Q: What is the target, and where is its site?

A: It is a catfish interleukin. The site combines helical surfaces, one near the C-terminus, with a neighboring loop.

Q: Here is the target sequence: MRTTFSCVLCVLLVAACSAQTTSPKDLKTEGLLKQAINHLKFLINREKDNSMFLHSPTNDIKECCSRSALECFKSELKSITHKNQTVMKLARNLGKATIMNSVNTCTEEEIKKTKCMSCDSYPRVSSKQFLSNLQSRLQMAYSRL

And here is the starting minibinder: SRRRRLKRGVMQMLQRSQERMMQLRQQIQQTGDGQRRRELERQLRQAEEQNDRDRQWYMMRLL

Predicted starting complex, target first:
Amino acid sequence: MRTTFSCVLCVLLVAACSAQTTSPKDLKTEGLLKQAINHLKFLINREKDNSMFLHSPTNDIKECCSRSALECFKSELKSITHKNQTVMKLARNLGKATIMNSVNTCTEEEIKKTKCMSCDSYPRVSSKQFLSNLQSRLQMAYSRL
Amino acid sequence: SRRRRLKRGVMQMLQRSQERMMQLRQQIQQTGDGQRRRELERQLRQAEEQNDRDRQWYMMRLL
């Protein structure tokens, strides 16, 4: 019997030695996702009590709504770019097609058939929770690479 | 393919953690003010903190 925790412990050593067959497109995607995730790590660590609540896509989004959810994250982030340069850099990064495509696992046909929530319909959460939700979505995309 | 299995495991952990937090939020929304609601809110905060620790642990190993 194997557990995911046992596999996790071994990964650092194996990843350092493994030959990677990553395509150039995947390398660009990986780099941009790492940048965004690290920007979010910095922002989350500085966030305590926040005077602002933001509409946040949550765990109940439909799989084929991942791009529209990321558009909502991007739009809400823009309302707070004045707070610091890292938020501005993150918002700019999220505007890149490479990032938008990385969160999607559905065909255009499947997306067309899916009714997605509007950004204003998502629950309002603290800015710290909003940033954590966004980071989780990007980590899921990173994990698929 | 250990890297691939680790990434799948991390994705599964993130999905389960997010579903747990969603269920707690739904229960809180359905619960009036009182000690039950405060306990649910405490459980949600604990789940959020665990999710953050797990995500940071995996980021240190994958990124």

How should I read the comparisons?

A: Every structure and change in binding is computed, with nothing measured. Each variant is compared with the working design, the best one up to that point.

Q: What does Leu62Gln do in the binder's second helix?

A: Predicted binding is reduced. Neither the start nor the variant has a reliable placement on the target, so contacts cannot explain the cost of this polar replacement.

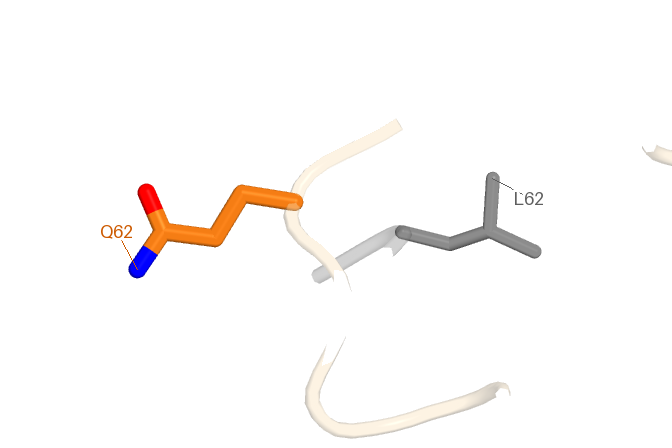
Leu62Gln, with the old binder laid onto the new pose, the old side chain gray and the new orange; target residues, blue elsewhere, are too distant to appear. Throughout, dashed lines are the polar contacts of just the one model drawn; the discussion ignores those that don't recur across predictions.

Q: And Lys7Asn, in the first helix?

A: It is computed to be unfavorable. The side chain becomes shorter and loses its charge, but its partners are uncertain before and after.

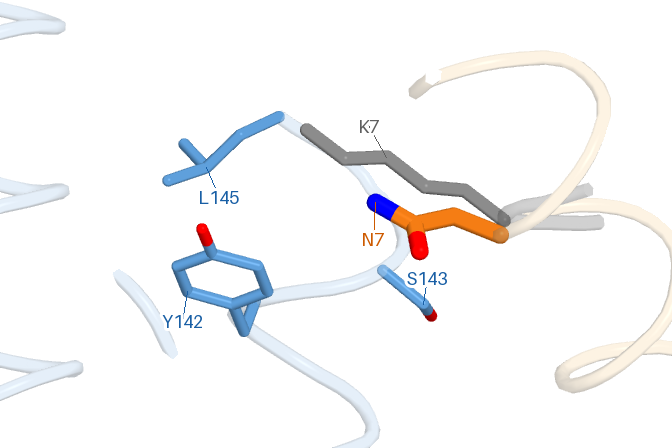
Lys7Asn beside target Tyr142, Ser143 and Leu145.

Q: What about Gln15Trp, in the same helix?

A: Predicted affinity falls. A bulky aromatic group replaces a flexible amide, with no dependable pose to show why that hurts.

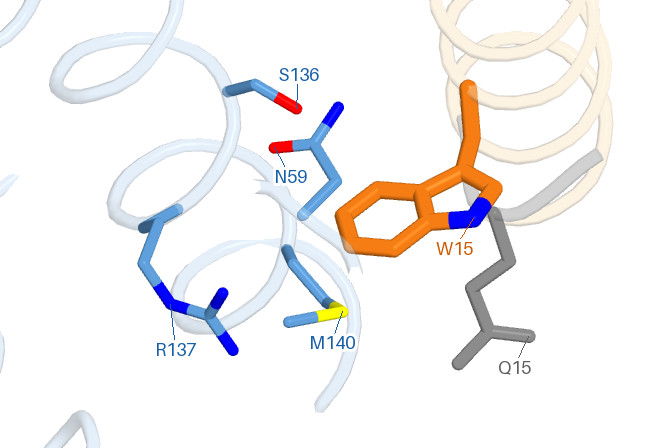
Gln15Trp with target Asn59, Ser136, Arg137 and Met140.

Q: How does Arg55Gly fare?

A: It is predicted to be harmful. Glycine removes a charged side chain and may loosen the second helix, though the binder's placement remains unresolved.

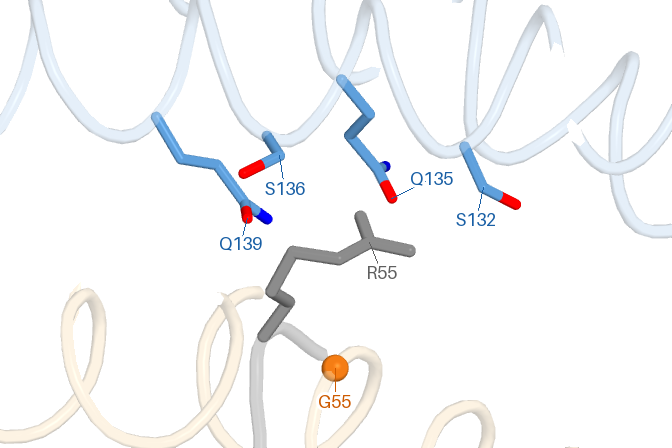
Arg55Gly near target Ser132, Gln135, Ser136 and Gln139.

Q: And Arg55Lys?

A: This is also expected to be a weaker binder. There are still no trustworthy contacts, but lysine keeps the charge, which suggests that arginine's reach or hydrogen-bonding guanidinium group matters.

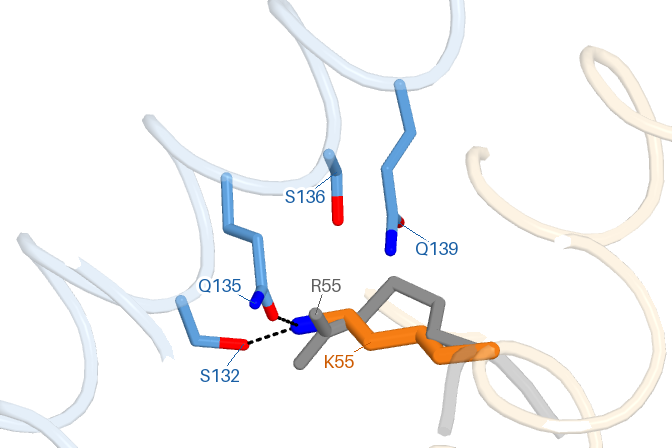
Arg55Lys near target Ser132, Gln135, Ser136 and Gln139.

Q: What happens with Leu63Met, at the binder's tail?

A: Predicted binding is essentially unchanged. One hydrophobic residue replaces another, with neither version placed reliably. The start remains the working design.

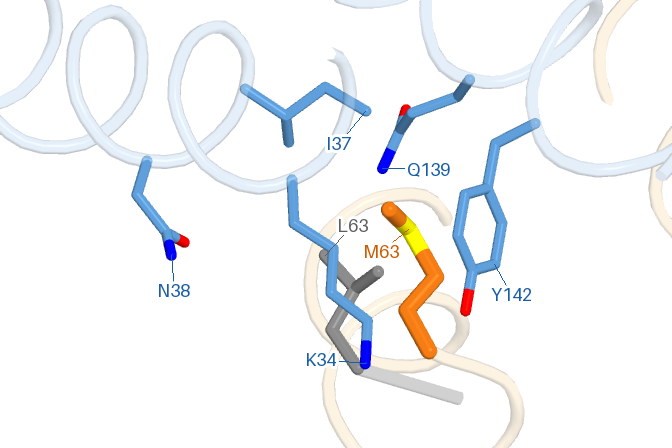
Leu63Met with target Lys34, Ile37, Asn38 and Tyr142.

Q: What about Leu14Phe+Met22Arg, both in the first helix?

A: Predicted affinity rises sharply, and this becomes the working design. A well-defined pose appears where there was none. Binder Phe14 rests against target Gln139 and Met140, while binder Arg22 hydrogen-bonds to the target's loop backbone at Asp60 and Ile61. An aromatic ring suits methionine's nonpolar surface, and arginine can donate to exposed carbonyls. The pair plausibly anchors the helix at separate points, though their contributions cannot be separated.

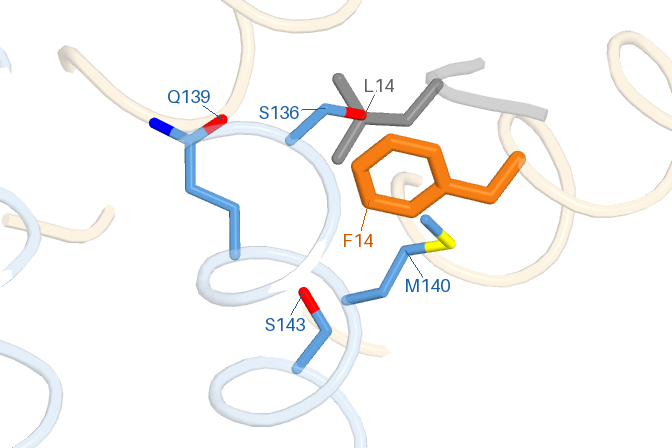
Leu14Phe with target Ser136, Gln139, Met140 and Ser143.

Q: How does Lys7Arg+Arg25Leu compare?

A: It is computed to be strongly unfavorable. Beforehand, binder Lys7 only grazes target Ser143 and Leu145, while binder Arg25, farther along the first helix, lies against target Thr58 and Asp60 and forms a salt bridge with the latter. Afterward the pose is uncertain. Leucine cannot keep that bridge, a plausible cause, but the change at position 7 may contribute.

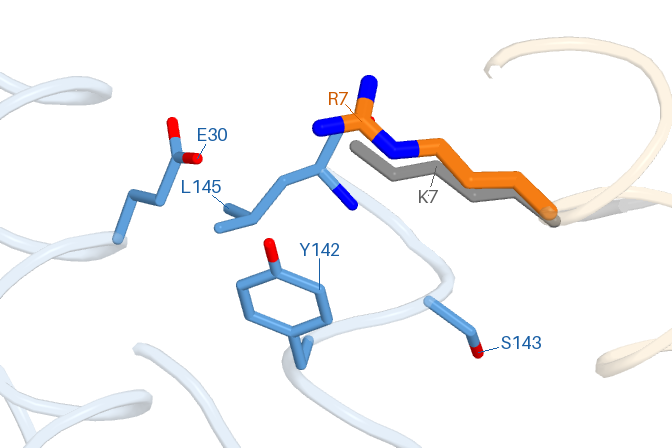
Lys7Arg with target Glu30, Tyr142, Ser143 and Leu145.

Q: What does Asn51Met do in the second helix?

A: Predicted binding is improved, and the mutation is carried forward. The asparagine hardly reaches target Asn59, whereas methionine packs against it. A longer, flexible side chain probably fills the space beside the loop more fully.

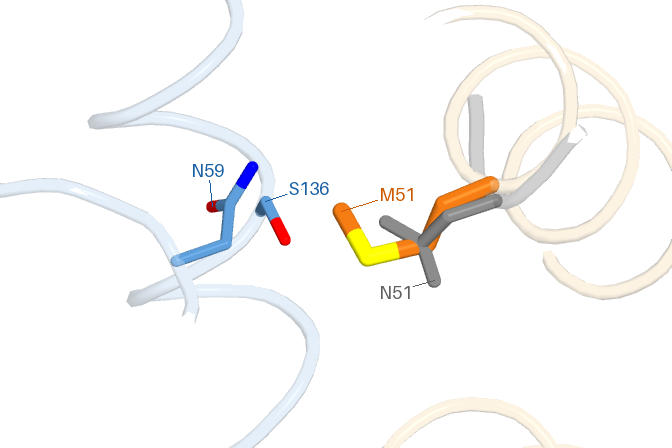
Asn51Met beside target Asn59 and Ser136.

Q: And Asp52His+Met59Asn, in that same helix?

A: Predicted affinity falls steeply. In the working design, binder Asp52 just brushes target Gln129 and Ser132, and binder Met59 sits against target Gln139 and Tyr142. The variant has no settled placement. Short, polar asparagine may be a poor substitute against the tyrosine ring, although neither mutation is seen alone.

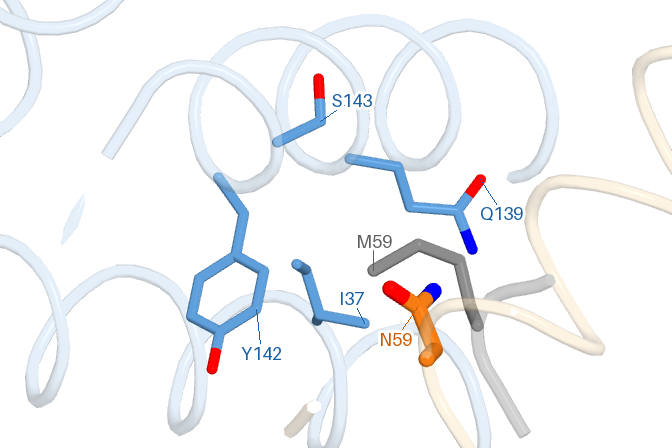
Met59Asn with target Ile37, Gln139, Tyr142 and Ser143.

Q: What comes of Ser1Gly+Lys7Leu?

A: It is expected to be a much weaker binder. Binder Ser1, at the free end, has no lasting target contact, and binder Lys7 only skims target Tyr142, Ser143 and Leu145, yet the variant loses its defined pose. Such light contacts do not explain so large a drop.

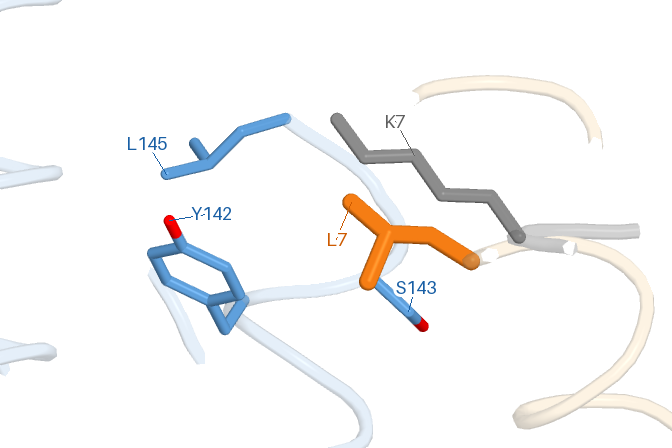
Lys7Leu beside target Tyr142, Ser143 and Leu145.

Q: What about Arg22Trp+Arg25His?

A: Predicted binding is greatly reduced. Tryptophan still leans on target Asp60 but lacks binder Arg22's hydrogen bonds to the backbone of target Asp60 and Ile61. Histidine hydrogen-bonds to Asp60 in place of binder Arg25's salt bridge and packing, and binder Met21 loses its contact with that aspartate too. This acidic stretch of loop seems to favor long, positively charged donors.

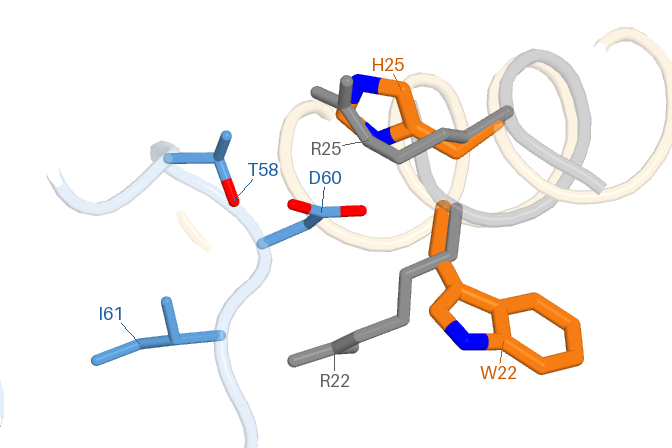
Arg22Trp+Arg25His with target Thr58, Asp60 and Ile61.

Q: How does Met11His fare in the first helix?

A: It is predicted to be helpful and joins the working design. Histidine keeps methionine's packing against target Ser143 and Arg144, adds target Met140, and hydrogen-bonds to Ser143. A compact polar ring appears to suit this mixed surface. Elsewhere, binder Val10 gains contact with Met140, and binder Arg55 trades a hydrogen bond to target Gln135 for one to Ser136.

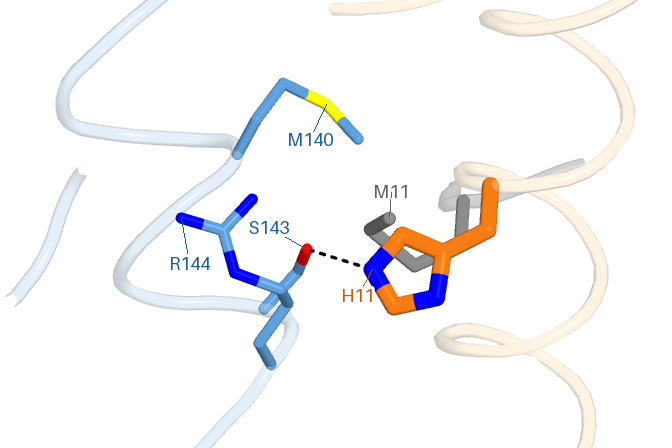
Met11His with target Met140, Ser143 and Arg144.

Q: And Met60Asn, in the second helix?

A: It is predicted to be harmless, with no clear gain, so methionine stays. Neither side chain engages the target consistently, which probably explains the tolerance.

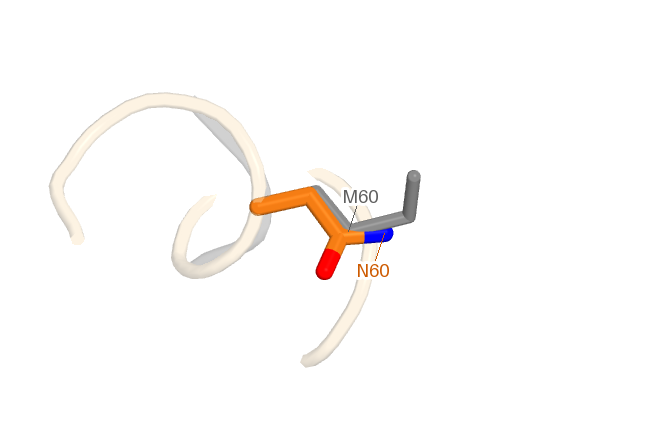
Met60Asn, with no target residue near enough to draw.

Q: What does His11Tyr do?

A: Predicted affinity falls. Tyrosine retains contact with target Arg144 but gives up Met140 and Ser143, including the hydrogen bond, perhaps because the larger ring fits less well. Binder Val10 moves from target Met140 to Ser143, binder Gln18 stops packing on target Asp60, and binder Arg55 loses its bond to target Ser136. Binder Arg3 gains a salt bridge with target Glu30 but also nears the target's positive Lys34.

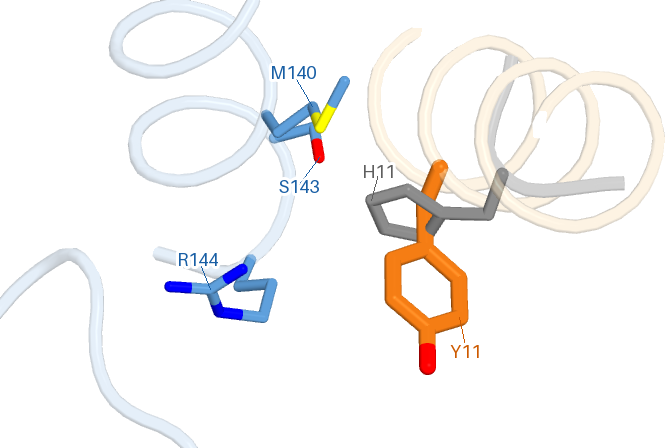
His11Tyr with target Met140, Ser143 and Arg144.

Q: How about Lys7Ser+Phe14Arg?

A: The pair is computed to be unfavorable. Binder Lys7 by now hydrogen-bonds to the backbone of target Leu145, and serine bonds to that of Ser143 instead. Binder Phe14 lies against target Asn59 and Met140; arginine keeps Met140 and forms a salt bridge with target Glu63, but sits near target Arg137, where repulsion may offset the gain. Hydrogen bonds from binder Arg3 to target Tyr142 and from binder Arg55 to target Ser132 also disappear. Either mutation could be responsible.

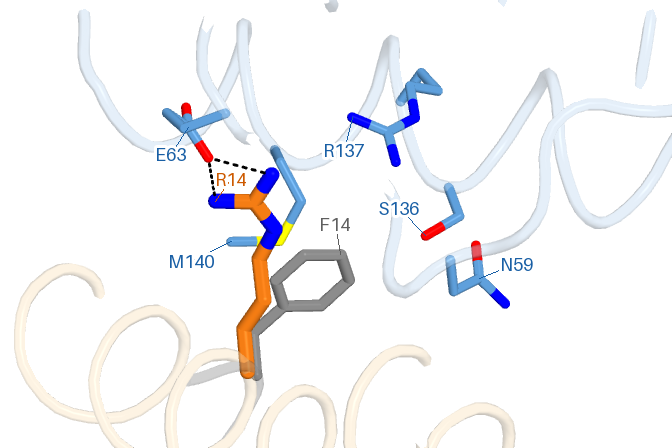
Phe14Arg with target Asn59, Glu63, Arg137 and Met140.

Q: And Phe14Ile+Gln18Phe, both in the first helix?

A: Predicted binding is reduced. Isoleucine contacts target Gln139 and Met140, where the ring meets Asn59 and Met140. At binder position 18, phenylalanine rests on target Asn59 and Arg137, giving up glutamine's hydrogen bond to the Asn59 backbone and its packing on target Asp60. Binder Met21 loses its packing on Asp60, and binder Arg22 its bond to that backbone. A looser hold on the loop may outweigh new contacts from binder Lys7 to target Tyr142 and binder Arg55 to target Gln135.

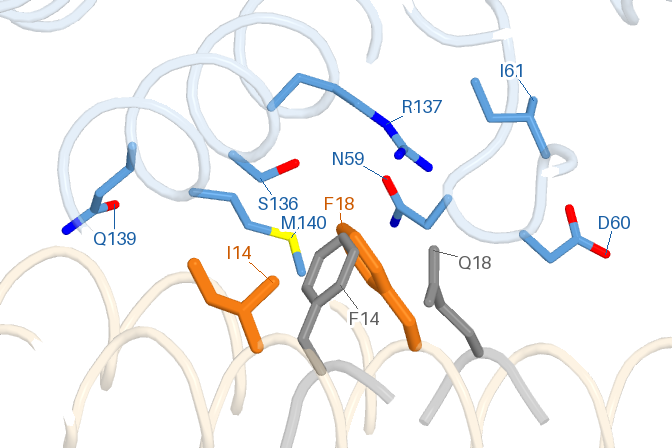
Phe14Ile+Gln18Phe with target Asn59, Asp60, Arg137, Gln139 and Met140.

Q: What happens with Lys7His?

A: It is predicted to be very harmful. Histidine settles against target Tyr142 and Ser143, lysine's bond to the target Leu145 backbone is lost, and the binder shifts. Some hydrogen bonds form elsewhere, but binder Val10 leaves target Met140, and binder Gln18 and Met21 no longer pack against target Asp60. Together with Lys7Asn, this suggests that lysine's length and charge help position the helix.

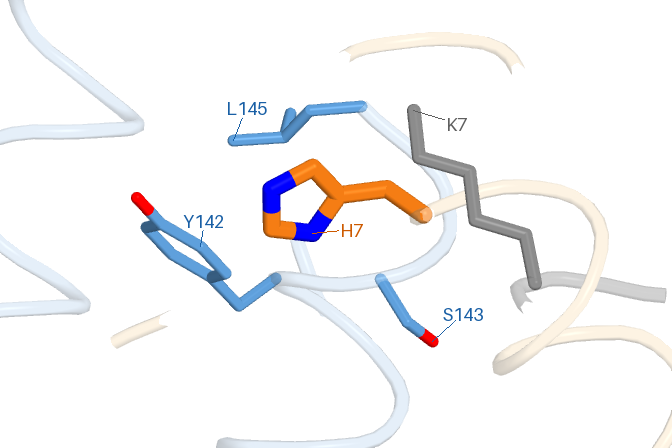
Lys7His beside target Tyr142, Ser143 and Leu145.

Q: What about Val10Leu+Gln18Thr?

A: Predicted affinity rises, and both mutations are kept. At position 10 in the first helix, leucine meets target Ser143 in place of valine's contact with Met140. Threonine only grazes target Asn59, Asp60 and Met140, giving up glutamine's hydrogen bond and packing. Binder Lys7 exchanges its bond to target Leu145 for a salt bridge with target Glu30 and packing on Tyr142, which may supply the benefit. However, binder Arg55 loses its bond to target Ser136, binder Leu63 leaves target Tyr142, and binder Arg3 nears target Lys34, so contacts explain the result only partly.

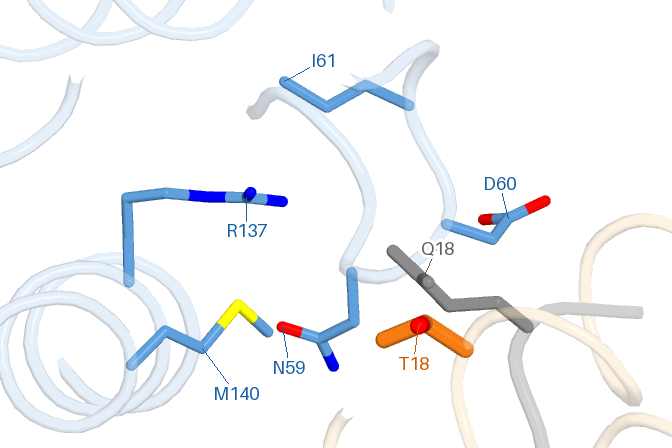
Gln18Thr with target Asn59, Asp60, Ile61, Arg137 and Met140.

Q: Which design is best overall?

A: The one carrying Val10Leu+Met11His+Leu14Phe+Gln18Thr+Met22Arg+Asn51Met. It is expected to be a far stronger binder than the start, and its interface is modelled with confidence.

Its sequence is: SRRRRLKRGLHQMFQRSTERMRQLRQQIQQTGDGQRRRELERQLRQAEEQMDRDRQWYMMRLL

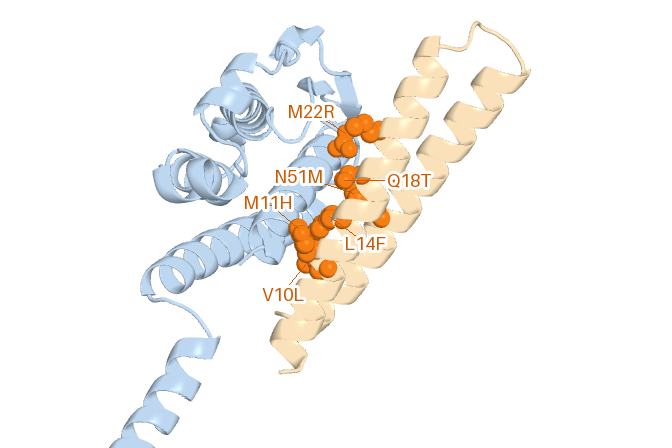
The whole final complex, with the target pale blue, the binder pale orange and side chains that differ from the start as orange spheres.

Q: What does this target want from a binder?

A: At the target's loop, the predictions favor long, positive donors: binder Arg22 for the backbone of target Asp60 and Ile61, and binder Arg25 for the Asp60 charge, although the evidence for both comes from paired mutations. Binder Met21 and Met51 add flexible packing there.

Along the target's C-terminal helix, they favor an aromatic ring at binder position 14 against target Gln139 and Met140, a compact histidine at 11, and leucine at 10 together with threonine at 18. Binder position 7 is best left as lysine, which reaches target Glu30 and Tyr142.

From the binder's second helix, they favor Arg55, which hydrogen-bonds to target Ser132, Gln135 and Gln139, and hydrophobic side chains at 59 and 62 against target Tyr142.

The predictions argue against asparagine or histidine at binder position 7, tyrosine at 11, tryptophan at 15, glycine or lysine at 55, and glutamine at 62, and against replacing the arginines that face the loop.